Side-chain changes in a minibinder for Metlim_0128

The target was the UPF0235 protein Metlim_0128 from Methanomicrobiaceae.

Target sequence: MNLEDAVFKSGTGITITLDVSPGSKKTQFPSGYNEWRKAILCRISAPPVDGKANKEIERAVSDFFSIPKRNVSIISGQTSSLKRVLIEGIEPDRAVELLKSSINK

Starting binder sequence: SNGLSPEEQADKRRQLRIQREMERAIDQMLEVAKALQINDIEMLRKLKSYLKQGGGAKNAKELEKVLKDLLKALDAFLVKALAIQAAAQ

The two are predicted to dock like this:
């Protein structure tokens, strides 16, 4: 599992690539890793093209990394299941550590 | 009477096309930055600004102005990226 391929140093933090799956009973971030798409899996309850889905994702990412929601921004894929999210205030190595620990459980 | 006029429908379709073009430009910038390990804080600030402006656009004409600014930023970034790549050769 090469999680580093989905996490990139950007600005004062990182950009991550998400593959978003709708229709879950509960929001789950992270929910796995797709090696072919080089994307972290995320499950949400809202449809992925809804503005509510993007808010749900931002909150889940904010909660997981313990980063204020204002520092979490979807910068690509607002209307797509494959999204790129900027997270300010965390270093790549720390983010990869947290993601690996969560996914491997 | 209960739906969008033909003109409003055409505008919404144009907005969707423009949004897809913006996403492609942003993706290209991010992929090049990742491949060349470029961390351009000003570029990221501009991207956030363009996304906010696009989210506030009322019609395709307003959104197209945002796209034009984004494409100028993409061109400038690609010139910088090519120069960085050439210097690394």
């Amino acid at each position: 599992m090469n999680l580093e391929d989905a996490v990139f140093k950007s600005g004062t933090g990182i950009t991550i690539t998400l593959d978003v799956s709708p229709g879950s009973k509960k929001t789950q971030f992270p929910s796995g890793y797709n090696e072919w798409r080089k994307a972290i899996l995320c499950r949400i309850s809202a449809p992925p093209v809804d503005g509510k889905a993007n808010k749900e994702i931002e909150r889940a990412v904010s909660d997981f990394f313990s980063i204020p929601k204002r520092n979490v921004s979807i910068i690509s894929g607002q209307t797509s299941s494959l999204k790129r999210v900027l997270i300010e205030g965390i270093e790549p190595d720390r983010a990869v550590e947290l993601l690996k620990s969560s996914i491997n459980k | 009477s209960n739906g969008l006029s033909p003109e409003e429908q055409a505008d919404k379709r144009r907005q969707l096309r423009i949004q897809r073009e913006m996403e492609r430009a942003i993706d290209q910038m991010l992929e090049v930055a990742k491949a060349l390990q470029i961390n351009d804080i000003e570029m990221l600030r501009k991207l956030k600004s363009y996304l906010k402006q696009g989210g506030g656009a009322k019609n395709a004409k307003e959104l197209e102005k945002v796209l034009k600014d984004l494409l100028k930023a993409l061109d400038a970034f690609l010139v910088k990226a090519l120069a960085i790549q050439a210097a690394a050769q």

All structures and binding outcomes described here were computed, and none was measured in an experiment.

Step 1. The starting binder served as the first template and received I26L/I38Q. Its I26, in helix 1, grazed target I75 and S76, while I38, in a loop, grazed target F8. The variant's predicted affinity came out far behind the template's. No reliable bound arrangement emerged, a loss that such faint original contacts did not explain, and the template was kept.

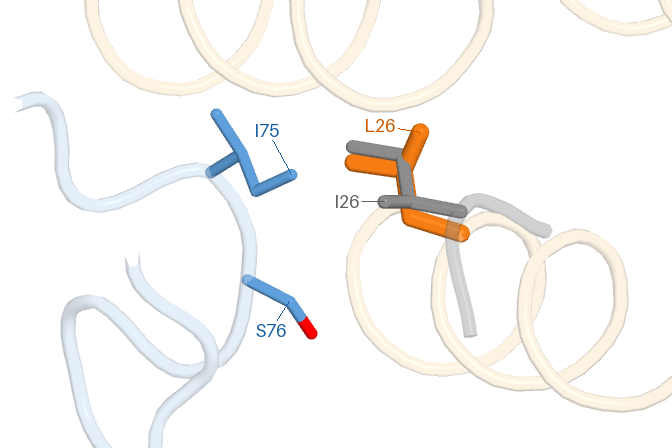
I26L near target I75 and S76, overlaid on the template's pose, with the old side chain gray, the new one orange and target residues blue. The close-ups each come from a single predicted structure, whose polar contacts are dashed; the text counts only contacts that most of the models share.

Step 2. K34R changed a helix 1 lysine that lay against target F8 and hydrogen-bonded to the backbone of target D5. The computed effect on binding was about neutral, and the mutation was not retained. R34 still met F8 but lacked the hydrogen bond, suggesting that this bond contributed little.

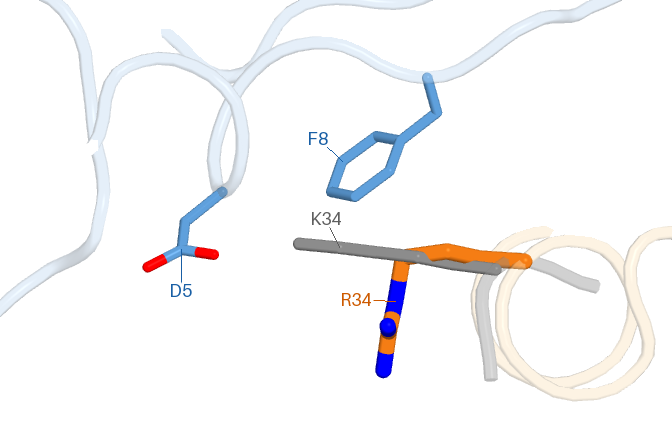
K34R beside target D5 and F8.

Step 3. E23D/L44V shortened a side chain in each helix. Binder E23 had touched target G77 and hydrogen-bonded to the side chain and backbone of target T79, while L44 rested on target S10. Predicted engagement of the target intensified greatly, and the variant became the template. D23 contacted target S76 and G77 and hydrogen-bonded to the backbone of G77 and Q78, while V44 met target G11 and L86. Binder Q19, I26 and K48 also gained packing against target Q78, I75 and E88, respectively. Shorter side chains may have let the helices settle closer, though neither mutation could be credited alone.

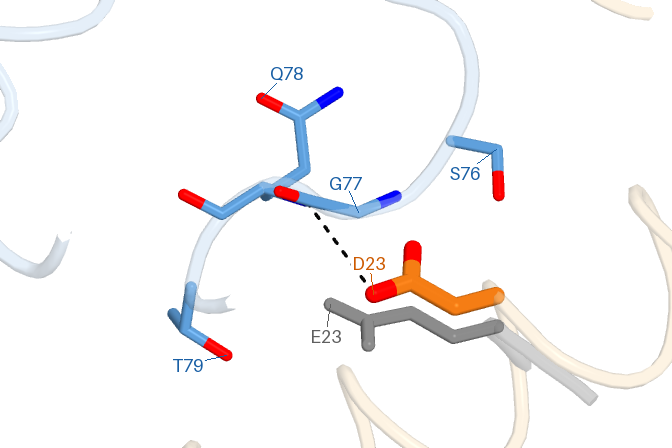
E23D with target S76, G77, Q78 and T79.

Step 4. D23P/D27N/K48E altered three charged binder residues. D23 had bonded to the target backbone at G77 and Q78, and D27 to target S76 and R84. K48 lay across target L86 and formed a salt bridge with target E88. The variant was expected to bind far more weakly than the template and was dropped. It could not be placed with confidence. Proline can distort a helix, asparagine cannot form a salt bridge, and glutamate could repel E88, so any of the three may have contributed.

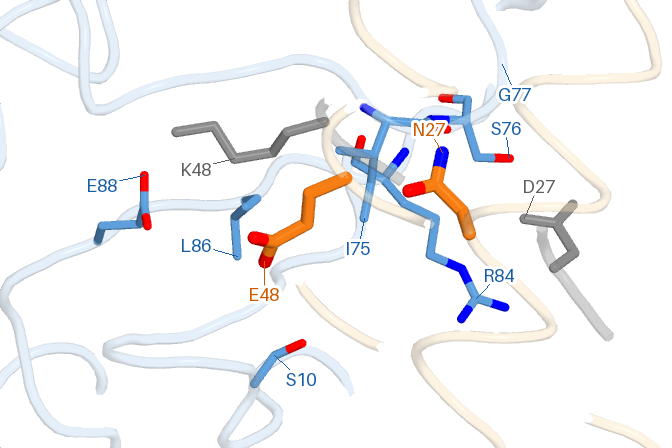
K48E and D27N overlaid on the template's pose, near target S76, R84, L86 and E88.

Step 5. L30P/V44S replaced two nonpolar binder residues: L30, which sat against target I75 and R84, and V44, which touched target G11 and L86. In modelled affinity, the variant fell far behind the template, which was kept. No dependable complex was obtained. Proline probably disturbed helix 1, and serine may have been a poor partner for the hydrophobic L86, but the effects were not separated.

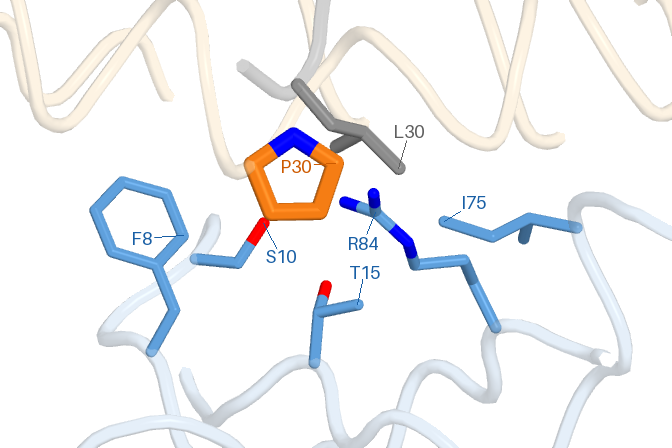
L30P superimposed on the template's pose, with target residues including I75 and R84.

Step 6. Q19N/I26M changed helix 1 where Q19 touched target Q78 and I26 touched target I75 and S76. The predicted effect on binding was unfavorable, and neither mutation was kept. N19 had no lasting contact and M26 only brushed I75 and S76, although binder V44 picked up target S10. Asparagine may have been too short to reach, but the looser fit at position 26 could equally have been responsible.

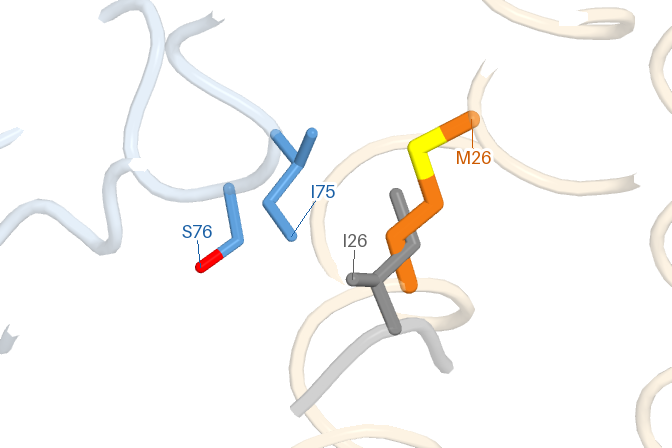
I26M beside target I75 and S76.

Step 7. D23N exchanged an acid for an amide at the binder residue that touched target S76 and bonded to the backbone of target G77 and Q78. Modelled engagement waned sharply, so the template kept D23. The variant had no trustworthy placement. Backbone NH groups need hydrogen-bond acceptors, and asparagine replaces one accepting oxygen with a donor, which may have been a mismatch in a side chain of this shape. The result did not establish that charge itself was required.

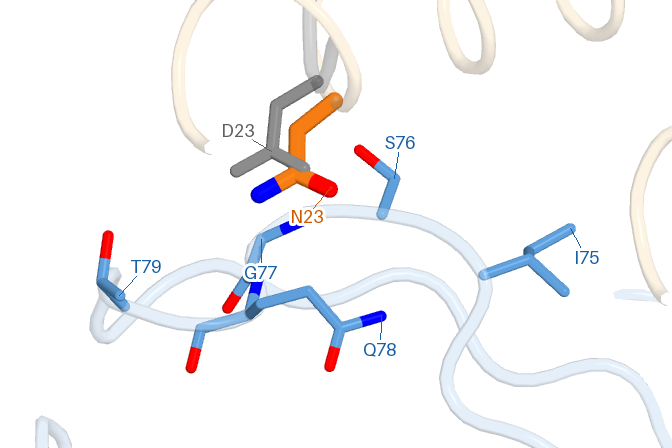
D23N overlaid on the template's pose, alongside target I75 through T79.

Step 8. L30D/I38M/N39T involved helix 1 and the following loop. Binder L30 had covered target I75 and R84, I38 had no stable partner, and N39 touched target S10 and G11, bonding to the latter's backbone. Far weaker binding was expected of this variant, and it was discarded. Its position on the target was uncertain. A charge beside the hydrophobic I75 was one plausible cause, and disruption of the loop's hydrogen bond another.

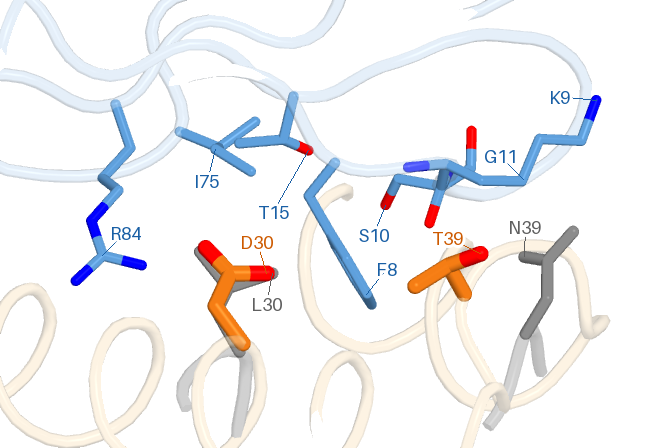
L30D and N39T laid over the template's pose, near target S10, G11, I75 and R84.

Step 9. E31D/K34H changed binder E31, salt-bridged to target R84, and K34, which contacted target F8 and the backbone of target D5. The variant's predicted affinity came out ahead, making it the new template. D31 preserved the salt bridge, H34 lay against F8 without bonding to D5, and binder V44 gained contact with target S10. A shorter acid may have held R84 with less loss of flexibility, or histidine may have fitted F8 better.

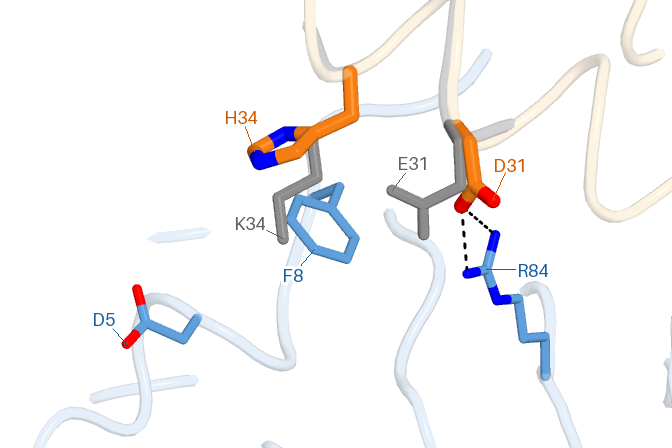
K34H and E31D with target D5, F8 and R84.

Step 10. D23E/I26V/D27N altered three neighbors on helix 1. D23 had bonded to the backbone of target G77 and Q78, I26 rested on target I75, and D27 linked target S76 and R84. The computed effect on binding was unfavorable, and the template stood. E23 kept only the G77 bond, V26 skimmed I75 and S76, and N27 held S76 but lost the R84 salt bridge. Binder Q19 also parted from target Q78. This thinning of the polar network probably contributed, though no single mutation was isolated.

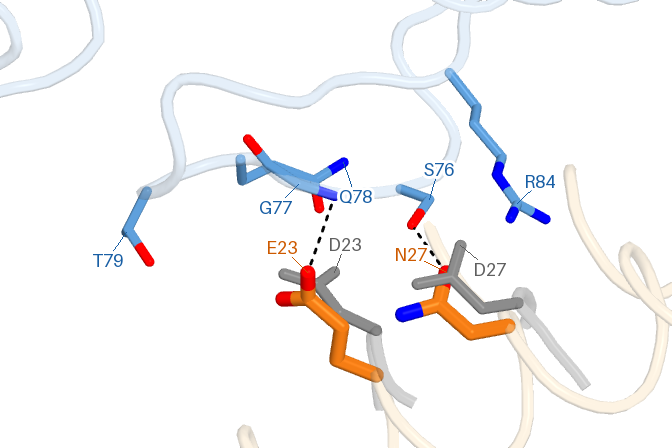
D23E and D27N with target S76 through T79 and R84.

Step 11. Q19L/L51P replaced binder Q19, which touched target Q78, and L51, which reached target I75 from helix 2. Predicted engagement persisted roughly unchanged, and the template was retained. L19 only grazed target T79, while P51 still met I75. Since proline often disrupts helices, its tolerance here was notable and suggested that this contact did not need leucine's bulk.

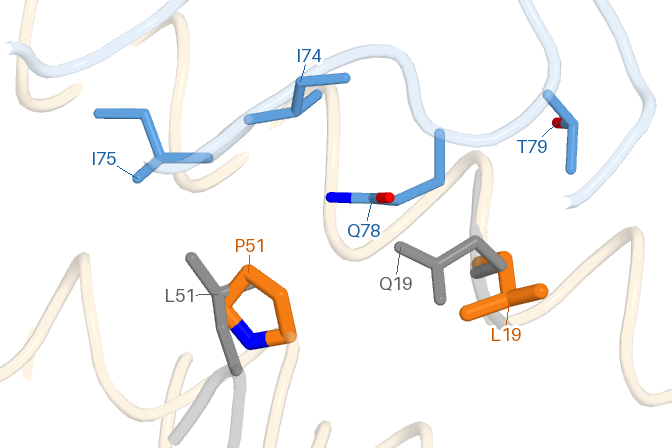
L51P and Q19L with target I74, I75, Q78 and T79.

Step 12. I26T/H34N/G55N changed binder I26, lying on target I75, H34, lying on target F8, and G55, which had no regular contact. The variant was expected to bind more tightly and became the template. T26 lightly touched target I75 and S76, N34 stayed on F8, and N55 found no consistent partner. These contacts did not explain the gain. Replacing glycine may have steadied helix 2, but that was not tested separately.

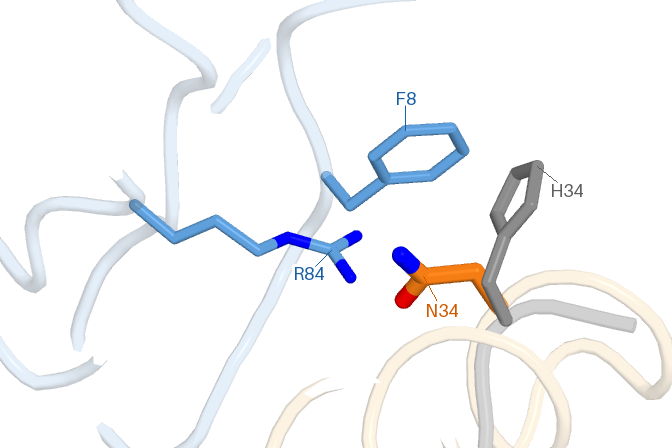
H34N with target F8 and R84.

Step 13. L51A trimmed the binder leucine facing target I75 to a methyl side chain. Its computed affinity came out ahead of the template's, and the mutation was carried forward. A51 still touched I75, and binder K48 gained a hydrogen bond to the backbone of target R70. The small, helix-favoring alanine probably let helix 2 sit more snugly, allowing a neighboring residue to make a new contact.

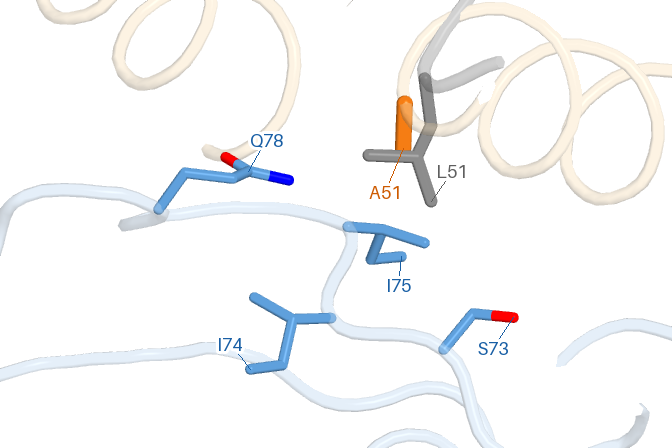
L51A with target S73, I74, I75 and Q78.

Step 14. Q19S shortened the binder glutamine that by now both touched and hydrogen-bonded to target Q78. The predicted effect on binding was essentially nil, and Q19 stayed. S19 gave up Q78 and merely brushed target T79. The lost bond was presumably worth little, as often happens when water can satisfy both partners.

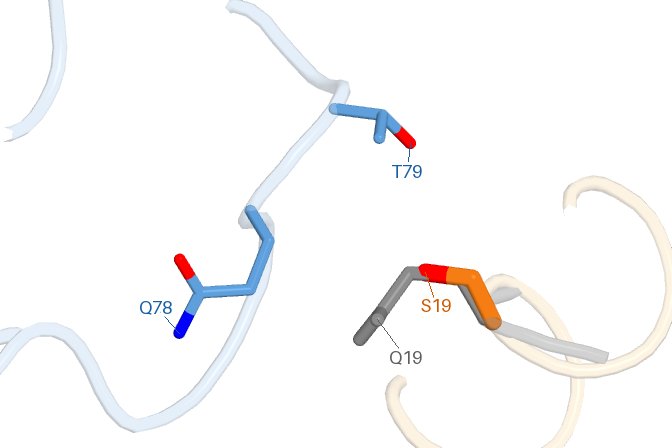
Q19S beside target Q78 and T79.

Step 15. L16N/L30Q/N34V changed helix 1 where L16 met target T79, L30 met target I75 and R84, and N34 met target F8. Modelled engagement waned, and the variant was set aside. N16 scarcely reached T79, while V34 remained on F8. Q30 kept R84 and hydrogen-bonded to target T15 but left I75, and binder D27 added packing against R84. The new interactions apparently did not repay the lost nonpolar contacts, though each mutation's share was unknown.

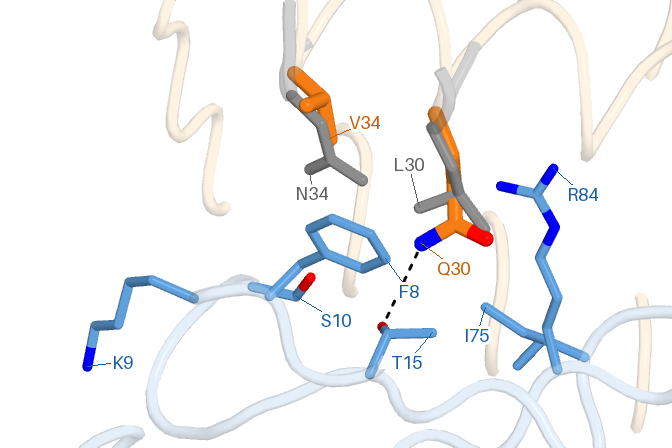
L30Q and N34V with target residues including F8, T15, I75 and R84.

Step 16. K48Y/A51Q/N55T altered helix 2. Binder K48 had rested on target L86, paired with target E88 and bonded to the backbone of target R70. A51 touched target I75, and N55 grazed target Q78. Binding was expected to be far weaker than the template's, and the mutations were rejected. Y48 lay on target S73 and I75 instead, Q51 touched I75 and bonded to its backbone, and T55 had no persistent contact. Losing the lysine's interactions and adding bulk at position 51 were both plausible causes.

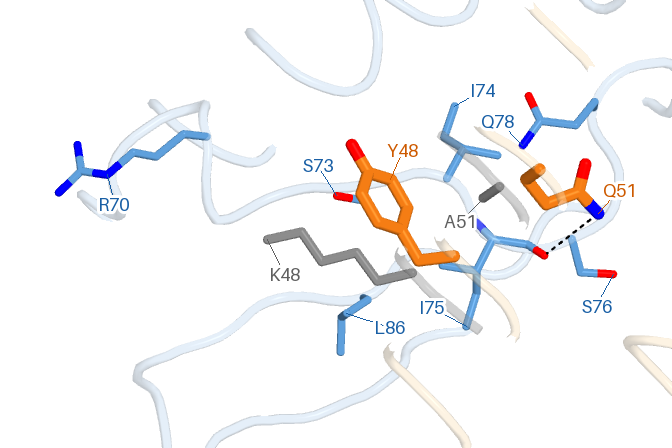
K48Y and A51Q with target residues including R70, S73, I75 and L86.

Step 17. Q19S/D23S replaced binder Q19, bonded to target Q78, and D23, which touched target S76 and bonded to the backbone of target G77. Predicted affinity came out about even with the template, which was kept. S19 only skimmed target Q78 and T79. S23 preserved the G77 bond, hydrogen-bonded to Q78 and used its own backbone to bond to S76. Since Q19S alone had been neutral, serine's hydrogen bonds apparently made up for the missing aspartate.

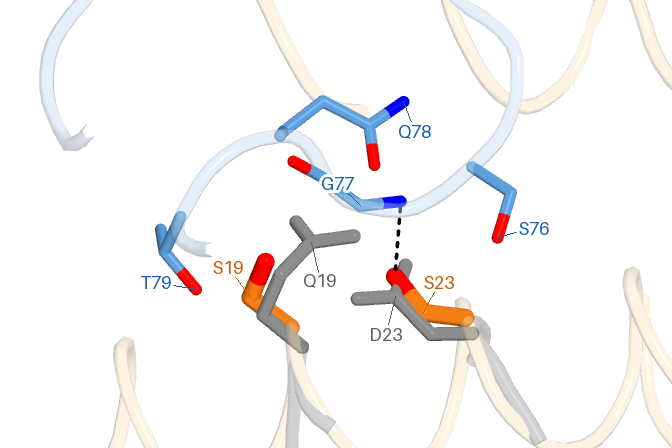
D23S and Q19S with target S76, G77, Q78 and T79.

The best design overall was the template from step 13, which carried E23D/I26T/E31D/K34N/L44V/L51A/G55N. Its predicted binding was far better than the starting binder's, and its interface was modelled with confidence.

Final binder sequence: SNGLSPEEQADKRRQLRIQREMDRATDQMLDVANALQINDIEMVRKLKSYAKQGNGAKNAKELEKVLKDLLKALDAFLVKALAIQAAAQ

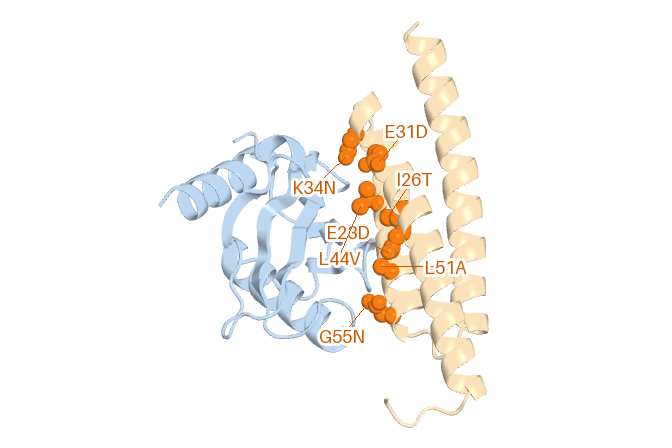
The final complex, with the target pale blue, the binder pale orange and side chains that differ from the start as orange spheres.

The predictions favored a binder that covered target I75 and L86 with nonpolar side chains and placed polar partners around them. On the binder, this meant leucine at 30, valine at 44 and alanine at 51, with aspartates at 27 and 31 facing target R84 and lysine at 48 facing target E88. Position 23 suited a short residue able to bond to the target backbone at G77, either aspartate or serine. Binder N39 and I41 met the target loop at G11, and L16 rested on target T79. Position 19 was fairly tolerant, and every residue tried at 34 reached target F8. Among the gains, only L51A was isolated.

The predictions disfavored asparagine at binder position 23, even as a lone mutation. They also argued against proline at 23 or 30, polar residues at 30 or 44, removal of the charge at 27, and replacement of the lysine at 48, although each of these was seen only alongside other mutations.